Interviewer: Which surface does this antibody Fv cover on its target, a Pseudomonas peptidase inhibitor I78 family protein?

The target sequence is: MTTDILGPVRHIIGSRYVETVQAYALELTGLKAVRIVKGDADLRDYRPDQLRIYMDDSGFITNLANA

The starting design is: VH: QVQLVQSGAEVKKPGSSVKVSCKASGGTSTKNAFSWVRQAPGQGLEYLGYILDFIDETRYNQKFKGRVTITADKSTSTAYMELSSLRSEDTAVYYCAREPIVKDGDGGLAYWGQGTMVTVSS VL: DVVMTQSPLSLPVTLGQPASISCRSSQSLLNDYGYTWLYWFQQRPGQSPRRLIYKVSNRASGVPDRFSGSGSGTDFTLKISRVEAEDVGVYYCMQSLQSPSTFGQGTKLEIK

The predicted pose of the binder on its target:
Amino acid sequence: MTTDILGPVRHIIGSRYVETVQAYALELTGLKAVRIVKGDADLRDYRPDQLRIYMDDSGFITNLANA
Amino acid sequence: QVQLVQSGAEVKKPGSSVKVSCKASGGTSTKNAFSWVRQAPGQGLEYLGYILDFIDETRYNQKFKGRVTITADKSTSTAYMELSSLRSEDTAVYYCAREPIVKDGDGGLAYWGQGTMVTVSS
Amino acid sequence: DVVMTQSPLSLPVTLGQPASISCRSSQSLLNDYGYTWLYWFQQRPGQSPRRLIYKVSNRASGVPDRFSGSGSGTDFTLKISRVEAEDVGVYYCMQSLQSPSTFGQGTKLEIK
Repeated sequence: MTTDILGPVRHIIGSRYVETVQAYALELTGLKAVRIVKGDADLRDYRPDQLRIYMDDSGFITNLANA
Repeated sequence: QVQLVQSGAEVKKPGSSVKVSCKASGGTSTKNAFSWVRQAPGQGLEYLGYILDFIDETRYNQKFKGRVTITADKSTSTAYMELSSLRSEDTAVYYCAREPIVKDGDGGLAYWGQGTMVTVSS
Repeated sequence: DVVMTQSPLSLPVTLGQPASISCRSSQSLLNDYGYTWLYWFQQRPGQSPRRLIYKVSNRASGVPDRFSGSGSGTDFTLKISRVEAEDVGVYYCMQSLQSPSTFGQGTKLEIK
């Protein structure tokens, strides 16, 4: 049985990122840190307790990952 | 140890596509990156991109302007690289490389396949 | 793209003598967590590349201790304390801080 740790926050995909999203998302996922992922940032710097919030150039959230 | 076995050599005409496979065996990591690197005859190494097999995320070298597509099938431990709109300058050996994705990046390009020669000629 | 510049590009060395290869990046390779994403690879004639050094100075498993890496920021060095015949090949530095990962031009080590 696997719990979808990101389920409580998947609804934010497609919304504009604002700084207060960080605390909201950490509370609902139980993760301990946020990394904002833009542009050409490398994805191989893995952190097991981290939420990645992916953003496009316009500041909209495009994806989430626990990595 | 991890072993990577790539598909066989290909001879292609300009304008066509090639898809190279890379099957991994061994190792215990459930989180991995598959990278693709090429080497034209007598030249250095050029990075094409990678895929993370556990979150299905990719990064590509923009030099190829969307001509490269990298995919993975986690159930078979196999990665694929497809290069479209082939040109003669795409003639090269194409390597896959795999790394366990661990905290702090200690696994970077740890294991390499044997290479796949792709020749593009008319 | 981060540009990686190696020096020298050709390195003839007498057996048993030391060798030193320089690699310079166009920007710092240090990430926000204090790790520097610089790697060294060896490609022997007719073979696939193999990893020698990860994160500046850490020797990969099975790599002899005559290989060592050092440096920080933008300036890095690979040293071989006593060159052996099996060390012939091309050596590449690589960065993985920013995509795409990029390699130096390669340094061809030969026995003279």

Designer: It covers a loop running from Gly39 to Arg47, rich in charged residues, and neighbouring strands bearing Tyr54, Asn63 and Ala65. Every structure and binding outcome here is computed, not measured. Numbering is sequential along each chain. Binder residues carry VH or VL; the rest are the target's.

Interviewer: Each step builds on the reference, the best design so far. What does VH Val102→Asp do to binding?

Designer: Predicted binding is essentially unaltered. Valine only grazes Arg44 and Tyr46, while aspartate rests against Tyr46 without finding a partner for its charge. Valine stays.

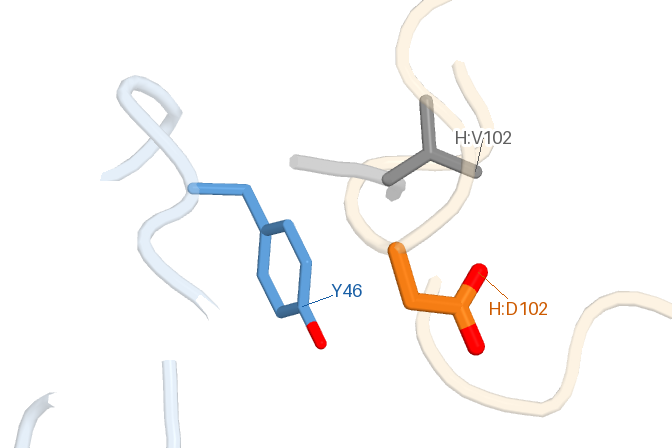
VH Val102→Asp near Tyr46, with the old binder overlaid on the new pose, the old side chain gray, the new orange and target residues blue. In every panel, a dashed line is a polar contact in that particular model; a bond that most other predictions lack is treated as absent in the text.

Interviewer: Is VH Ile101→Glu with VL Ser99→Asn an upgrade?

Designer: No, a predicted sideways move. Glutamate gives up isoleucine's packing against Arg44 and Tyr46, and asparagine trades a backbone hydrogen bond with Asp40 for contact with Asp42. A new hydrogen bond from VH Glu99 to Tyr46 may compensate. Neither change is kept.

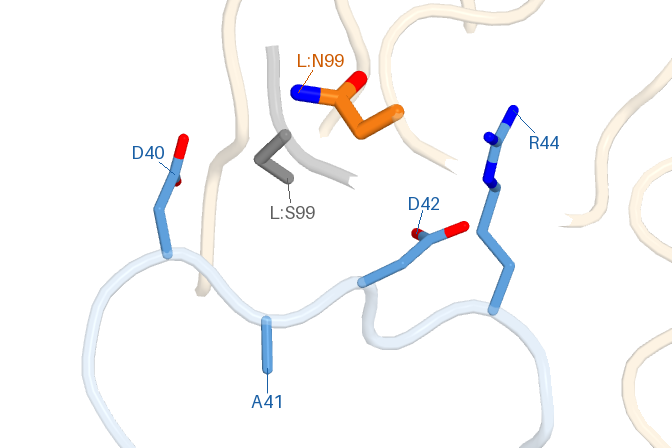
VL Ser99→Asn beside Asp40, Asp42 and Arg44.

Interviewer: Is the VH Phe54→Leu variant predicted to bind better?

Designer: No, worse. Phenylalanine lies against Tyr46, and leucine may be a poor substitute for that aromatic contact, though the variant has no reliable pose to confirm it.

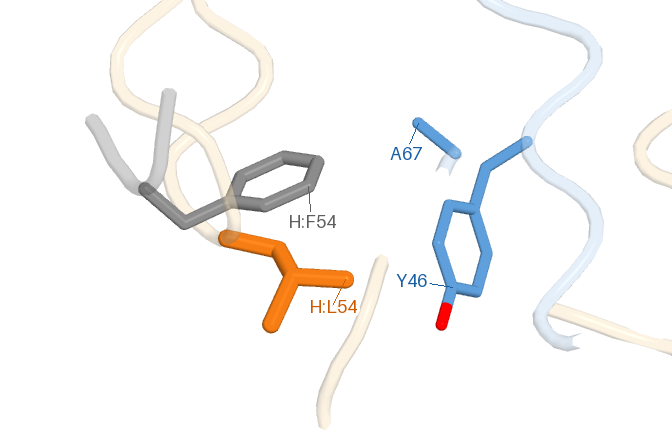
VH Phe54→Leu near Tyr46 and Ala67.

Interviewer: With VH Leu52→Asp and VH Asp104→Asn, is binding tightened or loosened?

Designer: Greatly loosened, by the prediction. Leucine packs against Leu43, and the original aspartate forms a salt bridge with Arg47 that neutral asparagine cannot make. Either loss could matter, but the new arrangement is uncertain.

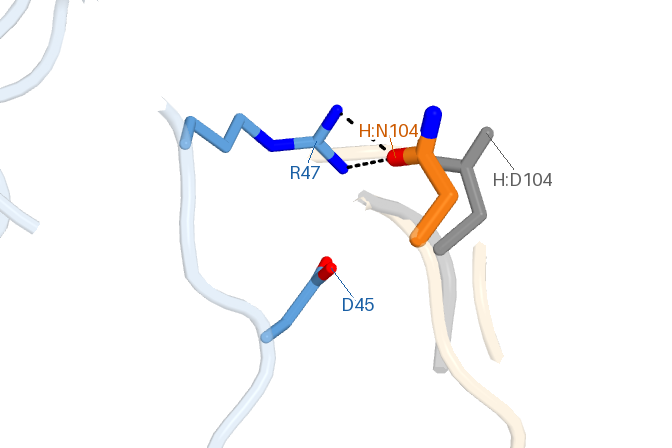
VH Asp104→Asn near Asp45 and Arg47.

Interviewer: Sum up the effect of VH Leu52→Tyr with VL Ser99→Lys.

Designer: Sharply reduced predicted binding. The original residues contact Leu43 and the Asp40 backbone, respectively. Both replacements are larger, so crowding is plausible, but there is no dependable pose, and neither can be blamed alone.

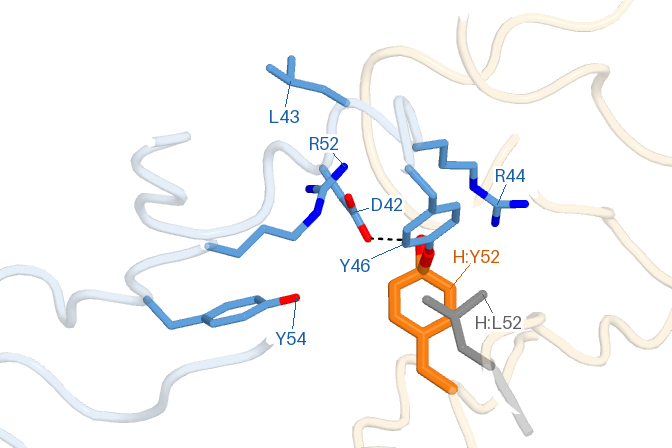
VH Leu52→Tyr among Leu43, Arg44, Tyr46 and Tyr54.

Interviewer: Does VL Tyr33→Glu improve on the reference?

Designer: No, it is predicted to be level. Tyrosine lies against Asp45 and Arg47 and hydrogen-bonds to Gln50, whereas glutamate holds no lasting contact. Those interactions seem dispensable here, but the starting design remains the reference.

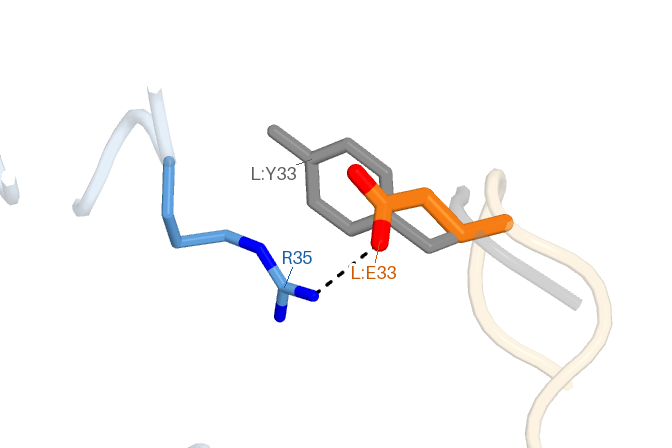
VL Tyr33→Glu near Arg35, with the old binder overlaid on the new pose.

Interviewer: Do VH Ala33→Gln and VH Leu52→Phe make a better binder?

Designer: No, the prediction is worse. Alanine sits against Arg44 and leucine against Leu43. Enlarging both may leave too little room for the target loop, although the variant cannot be placed with confidence.

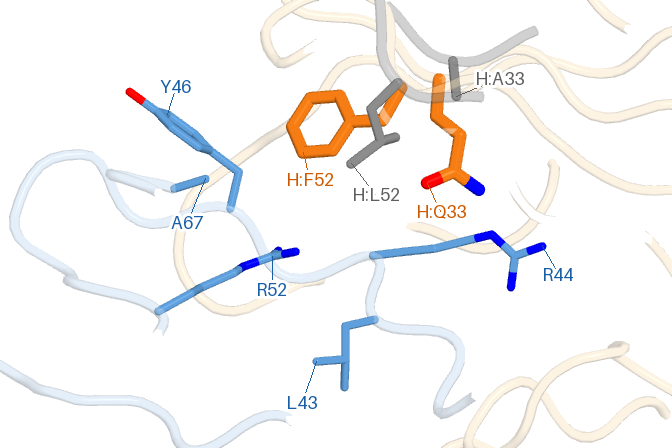
VH Ala33→Gln and VH Leu52→Phe near Leu43, Arg44 and Tyr46.

Interviewer: Does VH Ile55→Val tighten or loosen binding?

Designer: Seemingly neither, as modelled. The shorter residue preserves the contact with Ala65, and its backbone hydrogen-bonds to Asn63. Isoleucine's extra carbon appears to matter little here, and the change is not adopted.

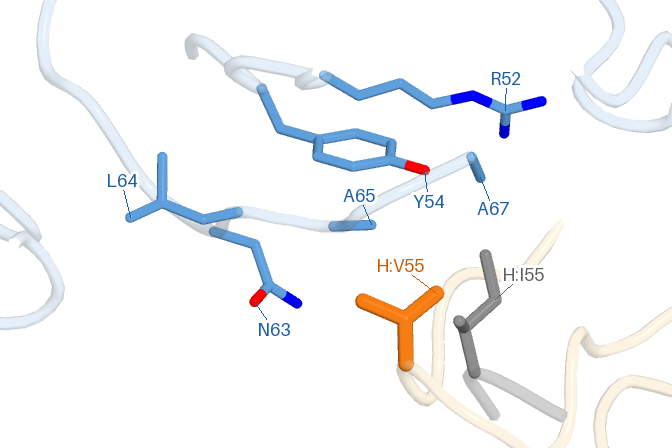
VH Ile55→Val beside Tyr54, Asn63 and Ala65.

Interviewer: What is the consequence of VH Glu57→Phe?

Designer: Enhanced predicted binding. In CDR-H2, glutamate touches Tyr54 and hydrogen-bonds to Asn63. Phenylalanine keeps the Tyr54 contact, while the backbone of VH Asp56 picks up Asn63. An aromatic ring probably suits the tyrosine surface better than a carboxylate, which is costly to take out of water. This becomes the reference.

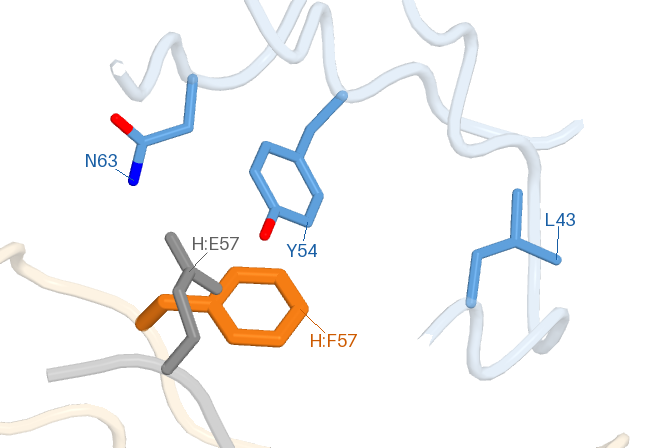
VH Glu57→Phe near Leu43, Tyr54 and Asn63.

Interviewer: Is VH Asp104→Ser with VL Ser96→Gly an upgrade?

Designer: No, a steep predicted downgrade. The VH change loses the Arg47 salt bridge and a backbone hydrogen bond with Tyr46. The VL change loses a hydrogen bond to Arg44, which glycine only brushes. Taking partners from both arginines probably hurts, though the effects cannot be separated.

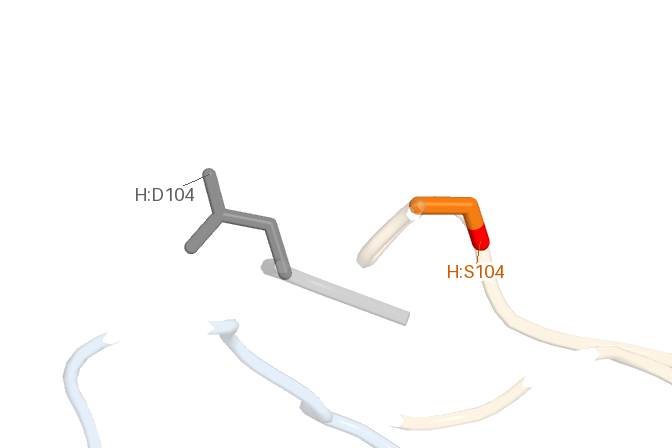
VH Asp104→Ser, with the old binder overlaid on the new pose and no target residue close enough to draw.

Interviewer: Is VH Tyr50→Lys with VH Leu52→Ile expected to bind better?

Designer: No, far worse. Tyrosine packs against Asp42 and hydrogen-bonds to it, while leucine now only skims Tyr46 and Tyr54. Lysine could in principle pair with Asp42, but it lacks the ring's broad surface. Without a trustworthy pose, the cause stays open.

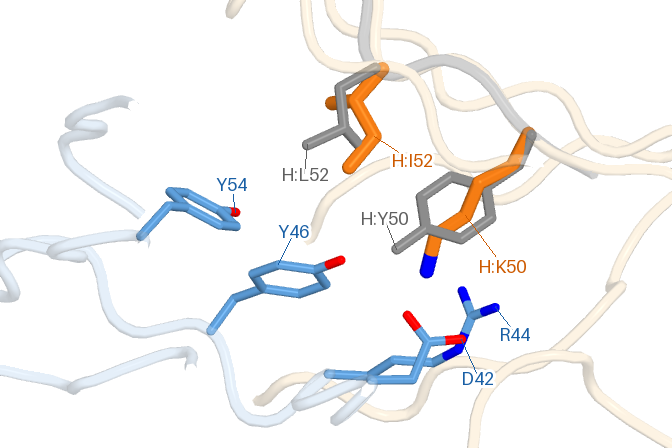
VH Tyr50→Lys and VH Leu52→Ile, overlaid on the earlier pose near Asp42, Tyr46 and Tyr54.

Interviewer: With VH Leu52→Glu and VL Trp37→Tyr, is binding tighter or looser?

Designer: Much tighter, by the prediction. Where leucine hardly engages, glutamate packs against Tyr46 and Tyr54, hydrogen-bonds to both and forms a salt bridge with Arg52. In VL, tryptophan's packing against Arg44 and Asp45 gives way to tyrosine touching Leu43 and Asp45 and hydrogen-bonding to the latter. VH Ser35 also gains a hydrogen bond to Arg44.

Glutamate may reach partners that the shorter aspartate cannot, but that earlier step has a different reference and companion change. Neither change here can claim the gain alone, and both carry forward.

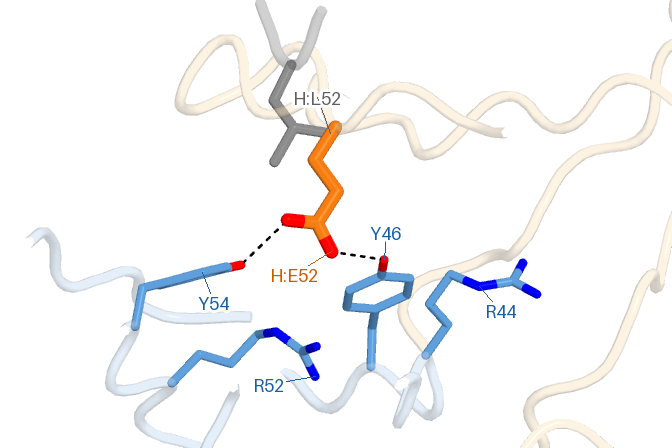
VH Leu52→Glu among Arg44, Tyr46, Arg52 and Tyr54.

Interviewer: How does VL Tyr37→Ala affect binding?

Designer: Predicted binding is enhanced. Alanine drops the contacts with Leu43 and Asp45, but VL Tyr35 now hydrogen-bonds to Asp45, VH Tyr50 regains its bond to Asp42, and VH Phe57 reaches Val37. A small side chain may let the interface settle better, even though VH Glu52 loses its salt bridge. Alanine joins the reference.

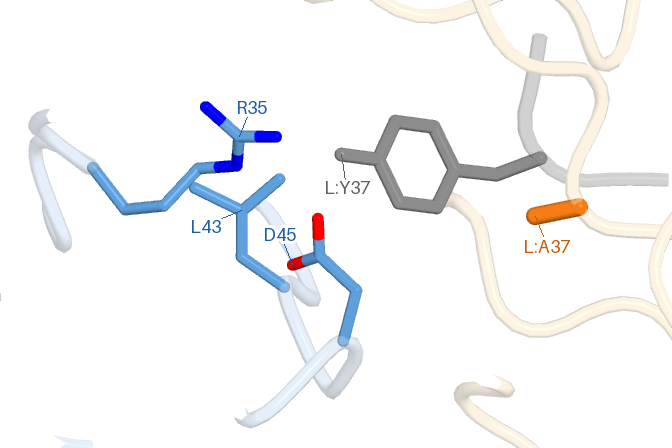
VL Tyr37→Ala near Arg35, Leu43 and Asp45.

Interviewer: Is VH Ser35→Gln an upgrade?

Designer: No, a predicted downgrade. Both residues hydrogen-bond to Arg44, and glutamine adds packing there. However, VH Tyr50 loses its Arg44 contact and Asp42 hydrogen bond, suggesting that the longer side chain disturbs its neighbours.

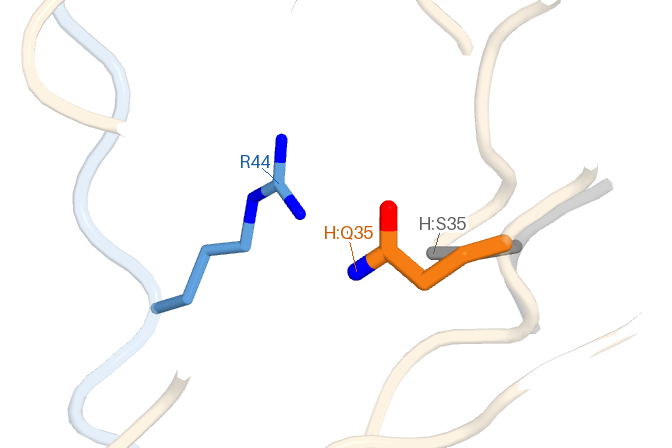
VH Ser35→Gln beside Arg44.

Interviewer: Is the VH Gly107→Arg variant the better binder?

Designer: No, it is predicted worse. Glycine scarcely meets Arg44 and Asp45; arginine leans on Asp45 without forming a salt bridge. VH Ile101 loses contact with Tyr46, so the added bulk may shift CDR-H3.

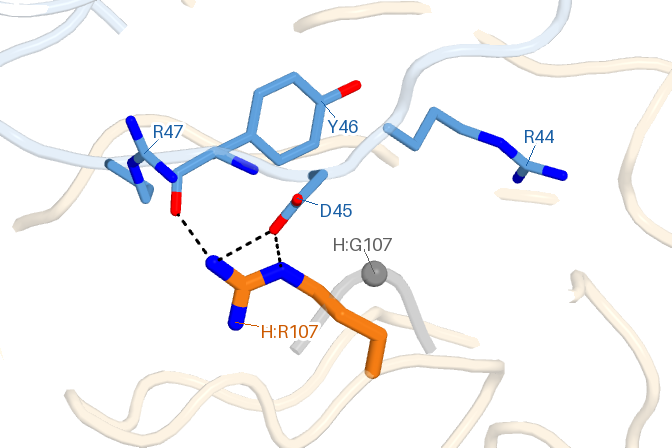
VH Gly107→Arg near Arg44, Asp45, Tyr46 and Arg47.

Interviewer: Do VH Ser35→Thr and VH Ile55→Arg tighten or loosen binding?

Designer: They loosen it greatly, as modelled. Threonine keeps the Arg44 hydrogen bond, while arginine retains isoleucine's contact with Tyr54 but not Asn63. Hydrogen bonds from VH Tyr47 to Arg44 and from VH Glu52 to Tyr54 disappear. Either change could be unsettling that network.

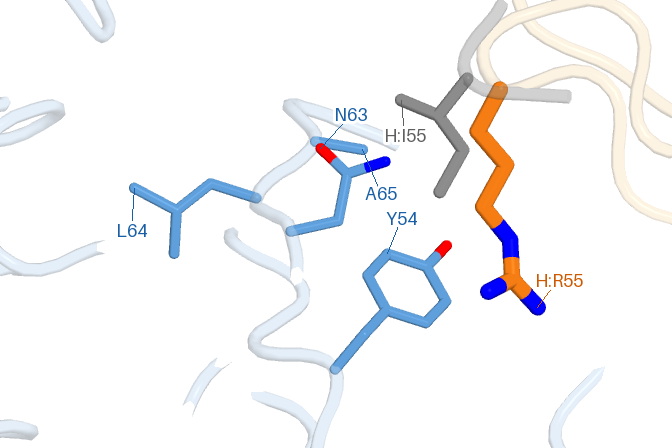
VH Ile55→Arg near Tyr54, Asn63 and Ala65.

Interviewer: Summarise the effect of VH Ile101→Leu.

Designer: Greatly reduced predicted binding. Isoleucine spans Tyr46, Arg47 and Pro48, whereas leucine touches only Tyr46, and VH Ser35 loses its bond to Arg44. Branching may determine the fit. Since glutamate is tolerated here in an earlier paired change, the preference may depend on the surrounding interface.

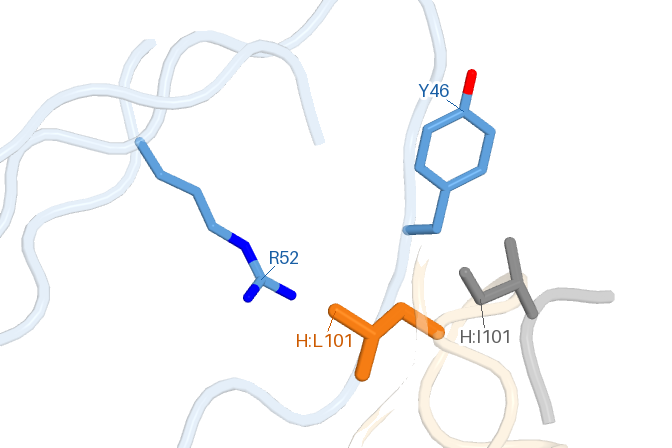
VH Ile101→Leu near Tyr46 and Arg52, with the old binder overlaid on the new pose.

Interviewer: Is VL Ser101→Gln an upgrade?

Designer: No, the prediction is a sideways move. Serine hydrogen-bonds to Asp42, while glutamine makes only glancing contact with Asp42 and Arg44. VH Tyr50 also loses its Asp42 bond, so the contacts do not explain the tolerance. Serine stays.

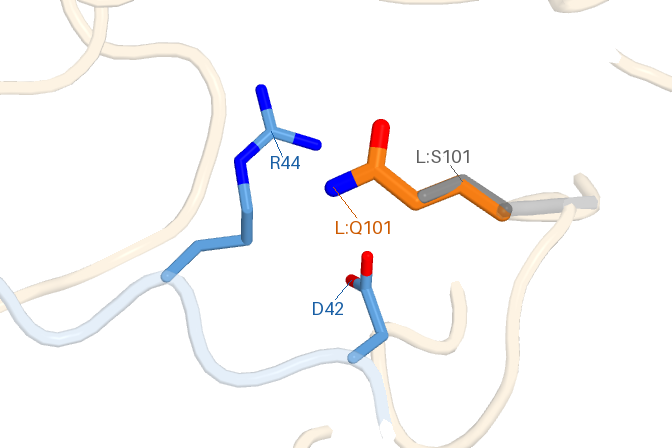
VL Ser101→Gln near Asp42 and Arg44.

Interviewer: Which design comes out best overall?

Designer: The one carrying VH Leu52→Glu, VH Glu57→Phe and VL Trp37→Ala. It is predicted to bind far better than the start, with a confidently modelled interface.

Its sequence is: VH: QVQLVQSGAEVKKPGSSVKVSCKASGGTSTKNAFSWVRQAPGQGLEYLGYIEDFIDFTRYNQKFKGRVTITADKSTSTAYMELSSLRSEDTAVYYCAREPIVKDGDGGLAYWGQGTMVTVSS VL: DVVMTQSPLSLPVTLGQPASISCRSSQSLLNDYGYTALYWFQQRPGQSPRRLIYKVSNRASGVPDRFSGSGSGTDFTLKISRVEAEDVGVYYCMQSLQSPSTFGQGTKLEIK

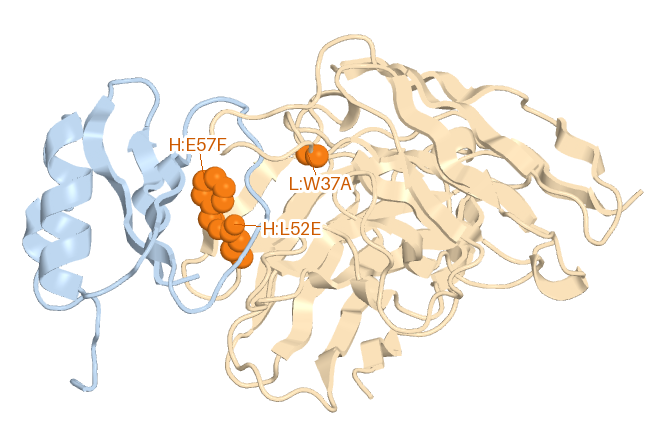
The final complex, with the target pale blue, the binder pale orange and side chains that differ from the start as orange spheres.

Interviewer: What does this target want from a binder?

Designer: The predictions favor surrounding Tyr46 and Tyr54 with both polar and nonpolar partners. VH Glu52 hydrogen-bonds to both, aromatic VH Phe54 and VH Phe57 pack against them, and branched VH Ile55 and VH Ile101 extend the cover. On the charged loop, they favor acidic VH Glu99 and the hydroxyls of VH Ser35 and VH Tyr47 for Arg44, VH Tyr50 by Asp42, and VL Tyr35 for Asp45, with a small residue at VL position 37.

They disfavor leucine at VH positions 54 and 101, glutamine at VH 35 and arginine at VH 107. Replacing VH Asp104 also looks risky, though that evidence comes only from paired changes. Judge each side chain by what it lets its neighbours do as well as by what it touches.